Student: The target is a toxin-antitoxin system antitoxin component family protein from Ectothiorhodospiraceae.

Target sequence: MKMESQSELGAELAYYLGDLESRELVALQWGDWAALHRLTEQGVAARHAARMRSRVSASVFDRCVMPRTTLQSKAPSARLSTLQSERAVRVAHIYALATRAFGDRDRGSAWLQRANAALDGNAPSDLLTNEAGARCIEQLLGRLEHGVAA

Starting binder: DEDEDEDEKIMSLVEKAMKAVKKDNSKESLRKAHSFLLKAREQYRFKSMLHRLYLDFAISIVSLALQ

A model of the two together, with the target as the first chain:
Amino acid sequence: MKMESQSELGAELAYYLGDLESRELVALQWGDWAALHRLTEQGVAARHAARMRSRVSASVFDRCVMPRTTLQSKAPSARLSTLQSERAVRVAHIYALATRAFGDRDRGSAWLQRANAALDGNAPSDLLTNEAGARCIEQLLGRLEHGVAA
Amino acid sequence: DEDEDEDEKIMSLVEKAMKAVKKDNSKESLRKAHSFLLKAREQYRFKSMLHRLYLDFAISIVSLALQ
């Protein structure tokens, strides 16, 4: 169960980031998140960031990872900064967690992007613009999965 | 102080309900959890925005599973 859940998460991360090799996917299936850390140290390639932008809401990407004009100015092989790459990985992780929780990519992203009365009309994705808000959403989504897995 | 203690008590019950439906996702189990969660949202107001969001998340998950 734990191994299969992490395998699904790894596949969703690859869907959003596109910068994971098969070896890295296998590592994530065994709970080795060091692959994502190594990616943030190397920097996400701009072509993969552009792919991610098309796969999450462009509005969420532009507000939470980097502005559209900054991304557009980069050659496809250029590497994002460590900070931009960390933001990209964080957003991808949250979207992957939401997909796992809802069992459906569209439902997961819709919940993240929809106005929510508990947040006074803000969307959960609006909290992803800074580290504290992103961590809160990450922990919230992980509570259900961790509670079940334990 | 007292409100914070009550928040944690109610959140613990919410988490227990979610654990139960993850173990047993039958329609009967889901309906029981759904009824409890909706009642909790209607009758109780968490001080923490995150607790309120978690309850909404839990309701969303159970509601979709019941479709």

All structures and binding effects here are computed predictions, not measurements.

The first variant is Ser26Asn, at a binder loop residue with no steady target contact. Does it weaken the interaction?

Tutor: Yes, the predicted interaction is far weaker, with no reliable binding pose. Contacts don't explain this, though serine may help shape the loop. The starting design remains the incumbent, the best so far.

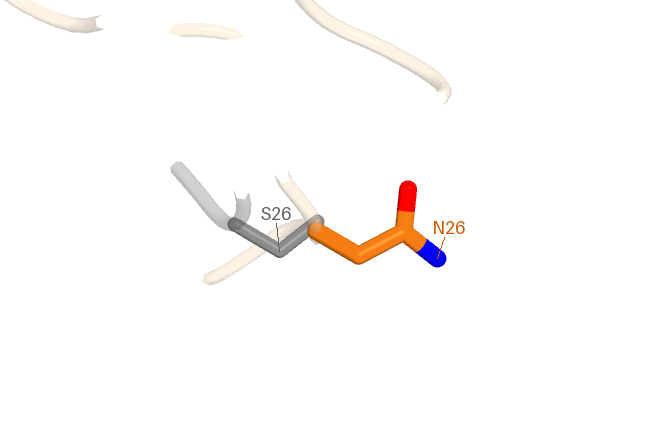
Ser26Asn is overlaid on the incumbent's pose, with the old side chain gray and the new one orange; target residues, blue in close-ups, are too distant to appear. Here and below, any dashes link polar atoms that lie close in one sampled model; only those that persist from model to model count as bonds in the text.

Student: Tyr54, in the binder's third helix, rests against target Leu140. Does Tyr54Glu help or hurt?

Tutor: It hurts badly in the prediction, leaving the binder's placement uncertain. A charged carboxylate is probably a poor replacement for an aromatic ring covering leucine.

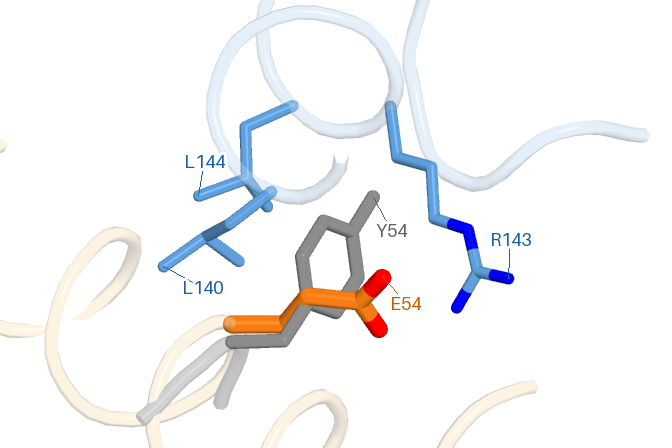
Tyr54Glu is shown with target Leu140, Arg143 and Leu144.

Student: Lys22, in the binder's first helix, touches target Val148. How does Lys22Arg compare with the incumbent in affinity?

Tutor: It is predicted to outperform it, and becomes the incumbent. Arg22 keeps Val148 and also reaches target Leu144, although binder Lys19 loses target Gly147. The longer side chain plausibly covers more nonpolar surface while keeping its charge.

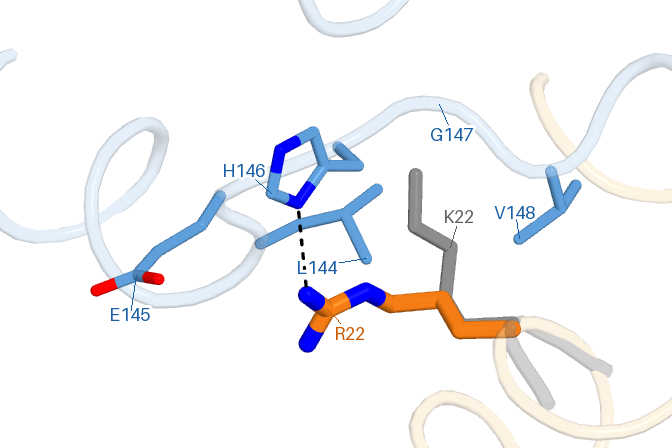
Lys22Arg is shown with target Leu144 through Val148.

Student: Phe57, in the binder's third helix, nestles among target Ala101, Phe102, Trp111, Leu140, Leu141 and Leu144. Would Phe57Tyr help or hurt?

Tutor: It would hurt, by the prediction. Tyrosine keeps those neighbors and hydrogen-bonds to the Leu141 backbone. Binder Arg52 gains a salt bridge to target Asp120, while binder Arg22 loses Leu144. Burying a hydroxyl in this greasy pocket may cost more than the new bonds repay.

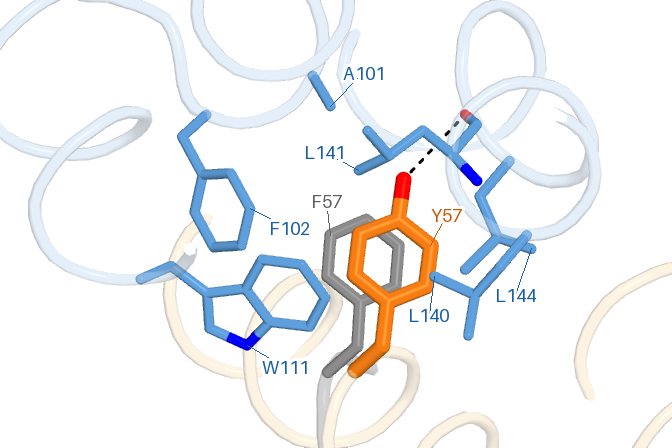
Phe57Tyr is shown with target Phe102, Trp111, Leu141 and their neighbors.

Student: One turn away, binder Leu53 sits against target Trp111, Asn116, Ala118, Leu119 and Leu140. Does Leu53Ile weaken the interaction?

Tutor: Yes, the predicted loss is large, and no dependable pose emerges. Isoleucine is just as hydrophobic but branches nearer the backbone, so shape seems to matter here.

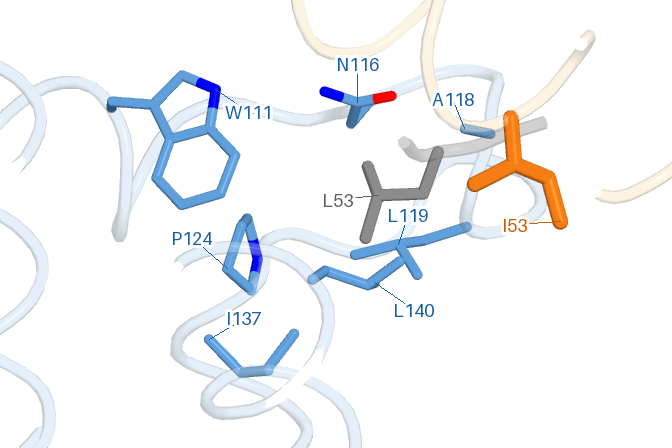
Leu53Ile is shown with target Trp111, Ala118, Leu119 and Leu140.

Student: Binder Leu50, on the same helix, leans on target Cys136. Does Leu50Ala help or hurt?

Tutor: It hurts predicted binding. Alanine only grazes target Cys136 and Leu140, probably because a methyl group is too short to fill the space.

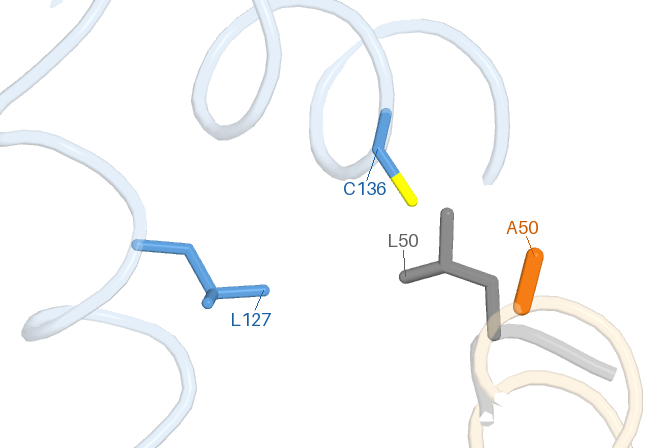
Leu50Ala is shown with target Leu127 and Cys136.

Student: This variant combines Leu30Phe, Arg52Lys, Leu53Phe and Phe57Leu. Binder Leu30, in the second helix, brushes target Val148, and binder Arg52 brushes target Ala118. Leu53 and Phe57 fill the hydrophobic patch around target Trp111 and Leu140. How does it compare?

Tutor: It falls far short of the incumbent, with no convincing modelled complex. Phenylalanine may crowd the space at 53, but no substitution can be blamed individually.

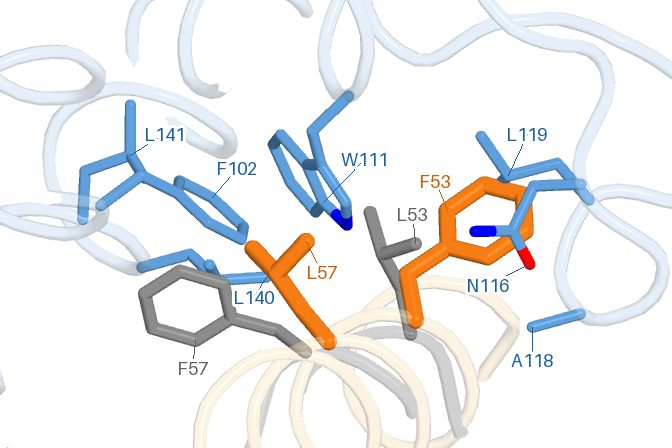
Phe57Leu and Leu53Phe are overlaid on the incumbent's pose near target Phe102, Trp111, Leu119 and Leu140.

Student: Would Arg52Phe, Asp56Thr, Phe57Tyr and Leu64Ile together help or hurt? In the binder's third helix, Arg52 and Asp56 lightly touch target Ala118 and Asn116 respectively, Phe57 occupies its pocket, and Leu64 meets target Phe102 and Arg107.

Tutor: They would hurt greatly, and the predicted pose is unreliable. Phe57Tyr alone does less damage, so the other substitutions probably add to it.

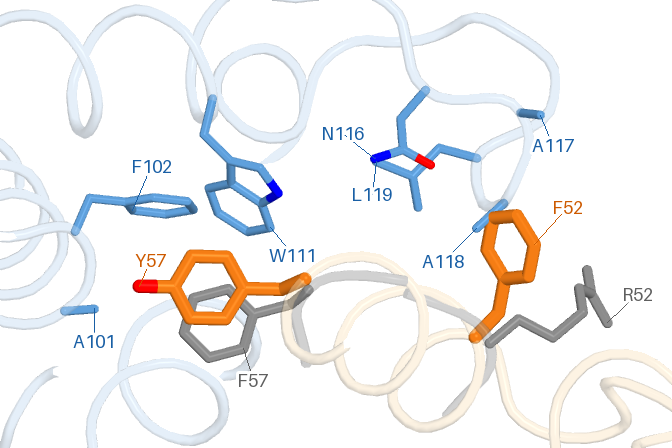
Phe57Tyr and Arg52Phe are overlaid on the incumbent's pose near target Phe102, Trp111 and Ala118.

Student: Do Leu30Ala, Arg52Lys, Leu53Arg and Ala65Met weaken the interaction? Binder Leu30 and Arg52 make only glancing contacts, Leu53 lies against the target's Leu119 patch, and Ala65 touches target Val148.

Tutor: Yes, severely, and the prediction settles on no clear arrangement. A charge in Leu53's nonpolar surroundings is a plausible cause, though it isn't isolated here.

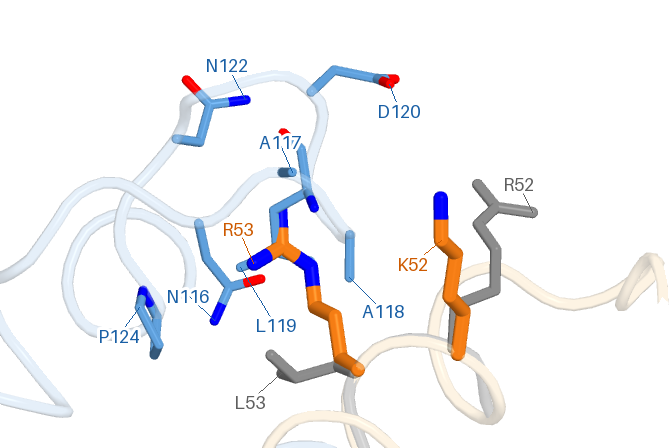
Leu53Arg and Arg52Lys are overlaid on the incumbent's pose near target Asn116 through Asp120.

Student: Back at binder Leu50, which contacts target Cys136, does Leu50Gly help or hurt?

Tutor: It hurts far more than alanine in the predictions, leaving no trustworthy pose. Glycine removes the side chain altogether and may also loosen the helix.

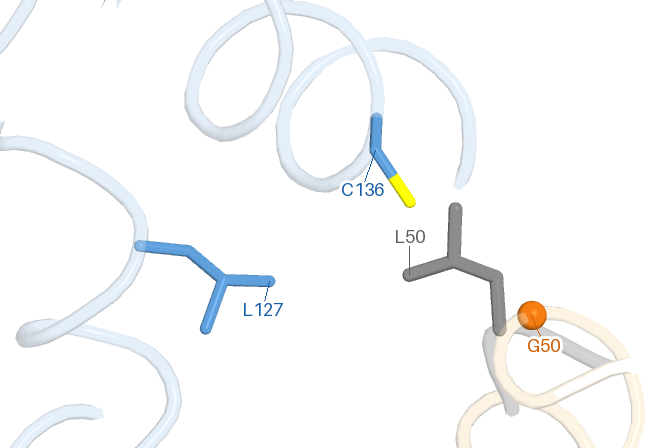
Leu50Gly is shown with target Leu127 and Cys136.

Student: Binder Asp56 only skims target Asn116. How does Asp56Asn compare with the incumbent?

Tutor: Its predicted affinity falls far short, and its position is unresolved. So light a contact hardly explains that. Asparagine is similar in size, which suggests that aspartate's charge or hydrogen-bond accepting ability matters.

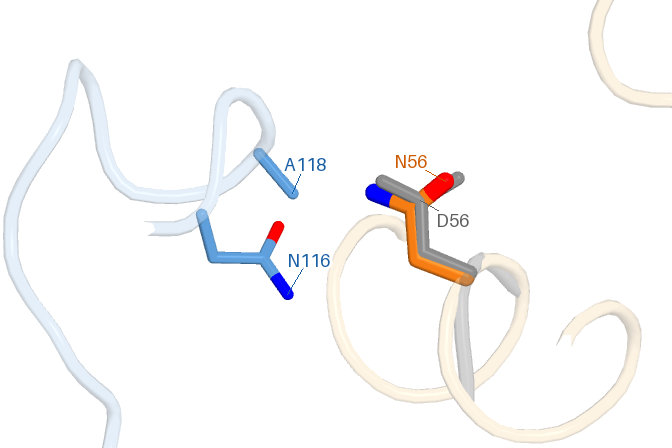
Asp56Asn is overlaid on the incumbent's pose near target Asn116 and Ala118.

Student: Would Leu50Tyr, Ser60Arg, Val62Met and Leu64Arg help or hurt? Binder Leu50 touches target Cys136, Ser60 touches target Phe102, Val62 has no steady partner, and Leu64 meets target Phe102 and Arg107.

Tutor: They are predicted to hurt. Tyr50 keeps Cys136 and Met62 stays uninvolved, but Arg60 approaches target Arg114, and Arg64, while keeping its contacts, brings its charge near Arg107. Repulsion may outweigh new salt bridges from binder Arg45 and Arg52 to target Asp120. Binder Arg22 also loses target Leu144.

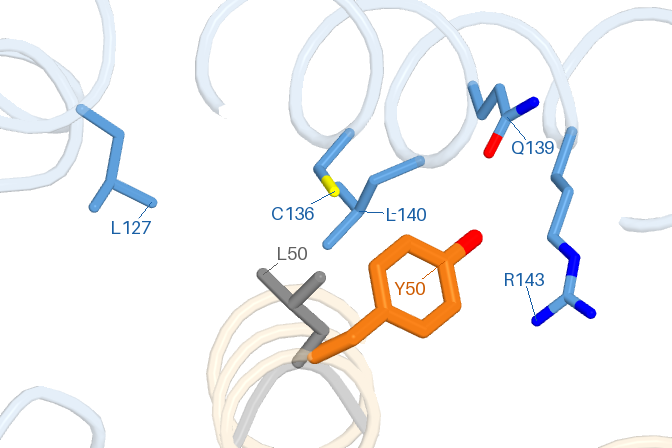
Leu50Tyr is shown with target Leu127, Cys136 and Leu140.

Student: Does Leu53Glu weaken the interaction? The binder's leucine sits among target Trp111, Ala118, Leu119 and Leu140, beside Asn116.

Tutor: Yes, the computed loss is large, with no credible pose. A carboxylate would give up water for a mostly nonpolar pocket. With isoleucine also faring badly, the site seems to need both hydrophobicity and leucine's shape.

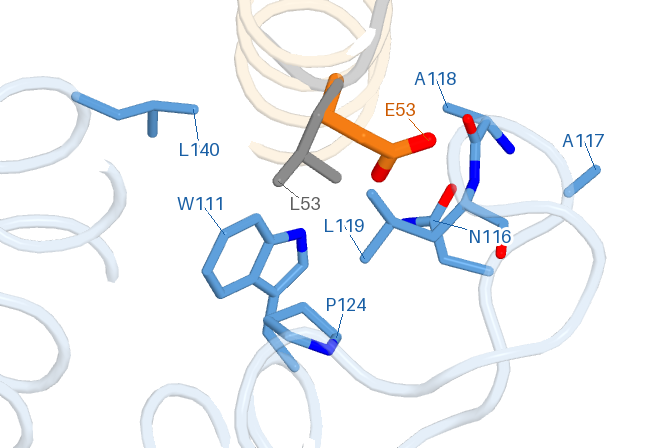
Leu53Glu is overlaid on the incumbent's pose near target Trp111, Leu119 and Leu140.

Student: Do Arg22Lys, Leu50His, Phe57Asn and Val62Trp help or hurt? Binder Arg22 covers target Leu144 and Val148, Leu50 touches target Cys136, Phe57 fills its pocket, and Val62 makes no lasting contact.

Tutor: They hurt greatly, and the modelled binder finds no definite seat. Undoing Lys22Arg while making two hydrophobic contacts polar could explain it, but their shares can't be separated.

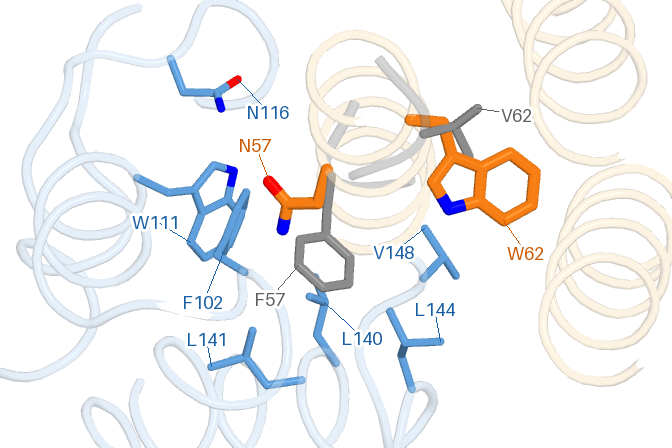
Phe57Asn and Val62Trp are overlaid on the incumbent's pose near target Phe102, Trp111, Leu144 and Val148.

Student: Binder Leu64 lies against target Phe102 and Arg107. How does Leu64Ser compare with the incumbent?

Tutor: It outperforms it in the prediction and is carried forward. Ser64 still touches Phe102, and hydrogen-bonds to Arg107 through both backbone and side chain. Binder Asp56 gains a hydrogen bond to target Trp111, and binder Arg22 reaches target His146. A small polar residue seems to suit this charged rim.

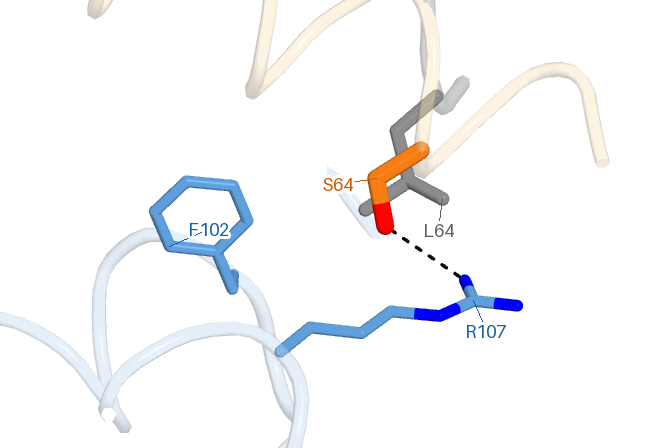
Leu64Ser is shown with target Phe102 and Arg107.

Student: Glu15, in the binder's first helix, forms a salt bridge with target Arg143. Would Glu15Leu help or hurt?

Tutor: It is expected to hurt. Leu15 holds no steady target contact, and binder Arg22 loses target His146. The missing charge pair is the likely reason.

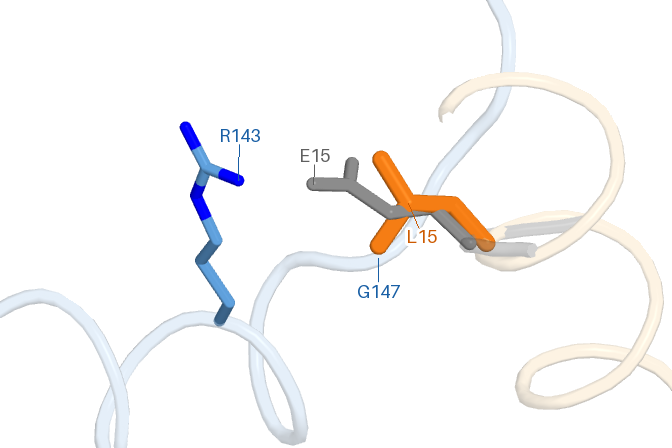
Glu15Leu is shown with target Arg143 and Gly147.

Student: Do Glu15Asp, Ala20Val, Ile61Val and Gln67Glu weaken the interaction? Binder Glu15 pairs with target Arg143, Ala20 has no steady contact, Ile61 touches target Ala101, Phe102, Leu144 and Val148, and terminal Gln67 grazes target Arg107.

Tutor: No, the predicted interaction tightens, making this the incumbent. Asp15 keeps the salt bridge, Glu67 forms another with Arg107, Val20 makes no steady contact, and Val61 retains only Phe102. Binder Val21 loses target Val148, and binder Arg22 loses target His146. Charge pairing might offset the reduced packing, but no single substitution can take credit.

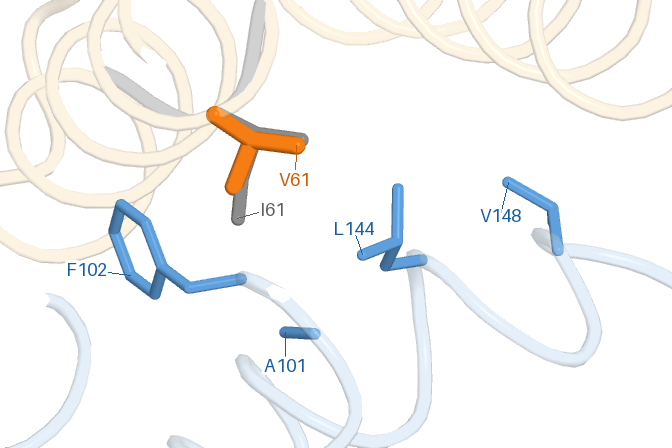
Ile61Val is shown with target Ala101, Phe102, Leu144 and Val148.

Student: Asp3, near the start of the binder's first helix, has no steady target contact. Does Asp3Ala help or hurt?

Tutor: Neither. Predicted binding is about the same, so the incumbent stays. Alanine makes no steady contact either, which probably explains the indifference.

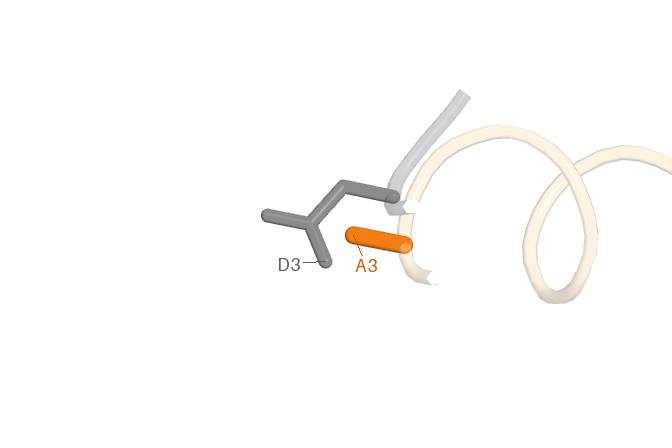
Asp3Ala is shown with no target residue close enough to draw.

Student: How does Phe57Leu with Glu67Gln compare? Binder Phe57 fills the pocket running from target Ala101 and Phe102 to Leu144, and Glu67 pairs with target Arg107.

Tutor: It is predicted to outperform the incumbent and replaces it. Leu57 keeps the pocket contacts except Ala101, while Gln67 only brushes Arg107. Binder Glu8 gains a salt bridge to target Arg143, although binder Met11 loses Arg143 and binder Leu53 loses target Asn116. Leucine may fit the pocket more comfortably, but the substitutions aren't separated. Its earlier appearance in a much poorer variant shows why one member of a group can't be judged by the group's result.

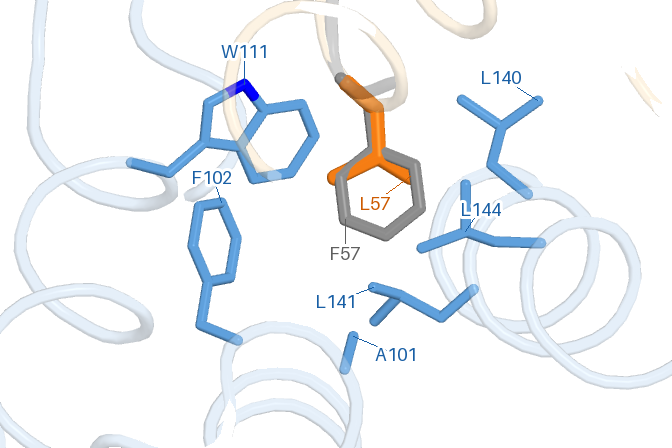
Phe57Leu is shown with target Phe102, Trp111, Leu140, Leu141 and Leu144.

Student: Which design is best overall?

Tutor: That one, which carries Glu15Asp, Ala20Val, Lys22Arg, Phe57Leu, Ile61Val and Leu64Ser. It is predicted to bind far better than the starting design, with a confidently modelled interface.

Final binder: DEDEDEDEKIMSLVDKAMKVVRKDNSKESLRKAHSFLLKAREQYRFKSMLHRLYLDLAISVVSSALQ

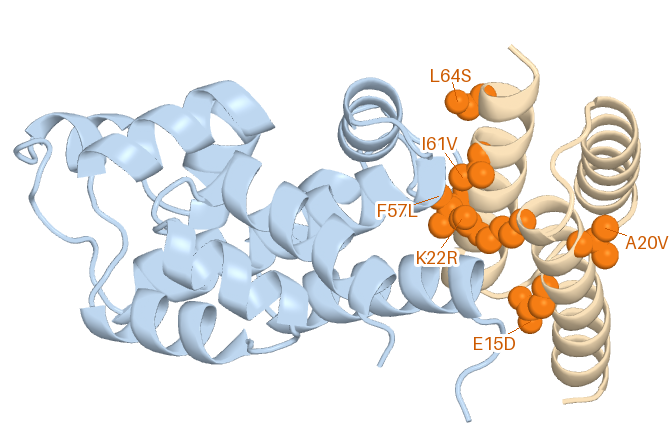
The final complex shows the target in pale blue and the binder in pale orange, with side chains that differ from the start as orange spheres.

Student: What does this target want from a binder?

Tutor: The predictions favor a hydrophobic face on the binder's third helix. That means leucine at 53 against target Trp111, Leu119 and Leu140, tyrosine at 54 over Leu140, and a substantial nonpolar side chain at 50 against Cys136. Position 57 takes leucine or phenylalanine in the pocket by Phe102 and Leu141, with Val61 packing alongside.

Around that face, they favor polar partners: binder Asp56 for target Trp111 and Asn116, binder Ser64 for target Arg107, and an acid at 15 for target Arg143, which binder Glu8 also engages. Arginine is preferred to lysine at 22, near the end of the target's helix at Leu144 and Glu145.

They disfavor glutamate at 53 or 54, isoleucine at 53, tyrosine at 57, shrinking 50, removing the charge at 15 or 56, and probably arginines facing target Arg107 and Arg114. They also favor keeping binder Ser26, even though it makes no steady contact with the target.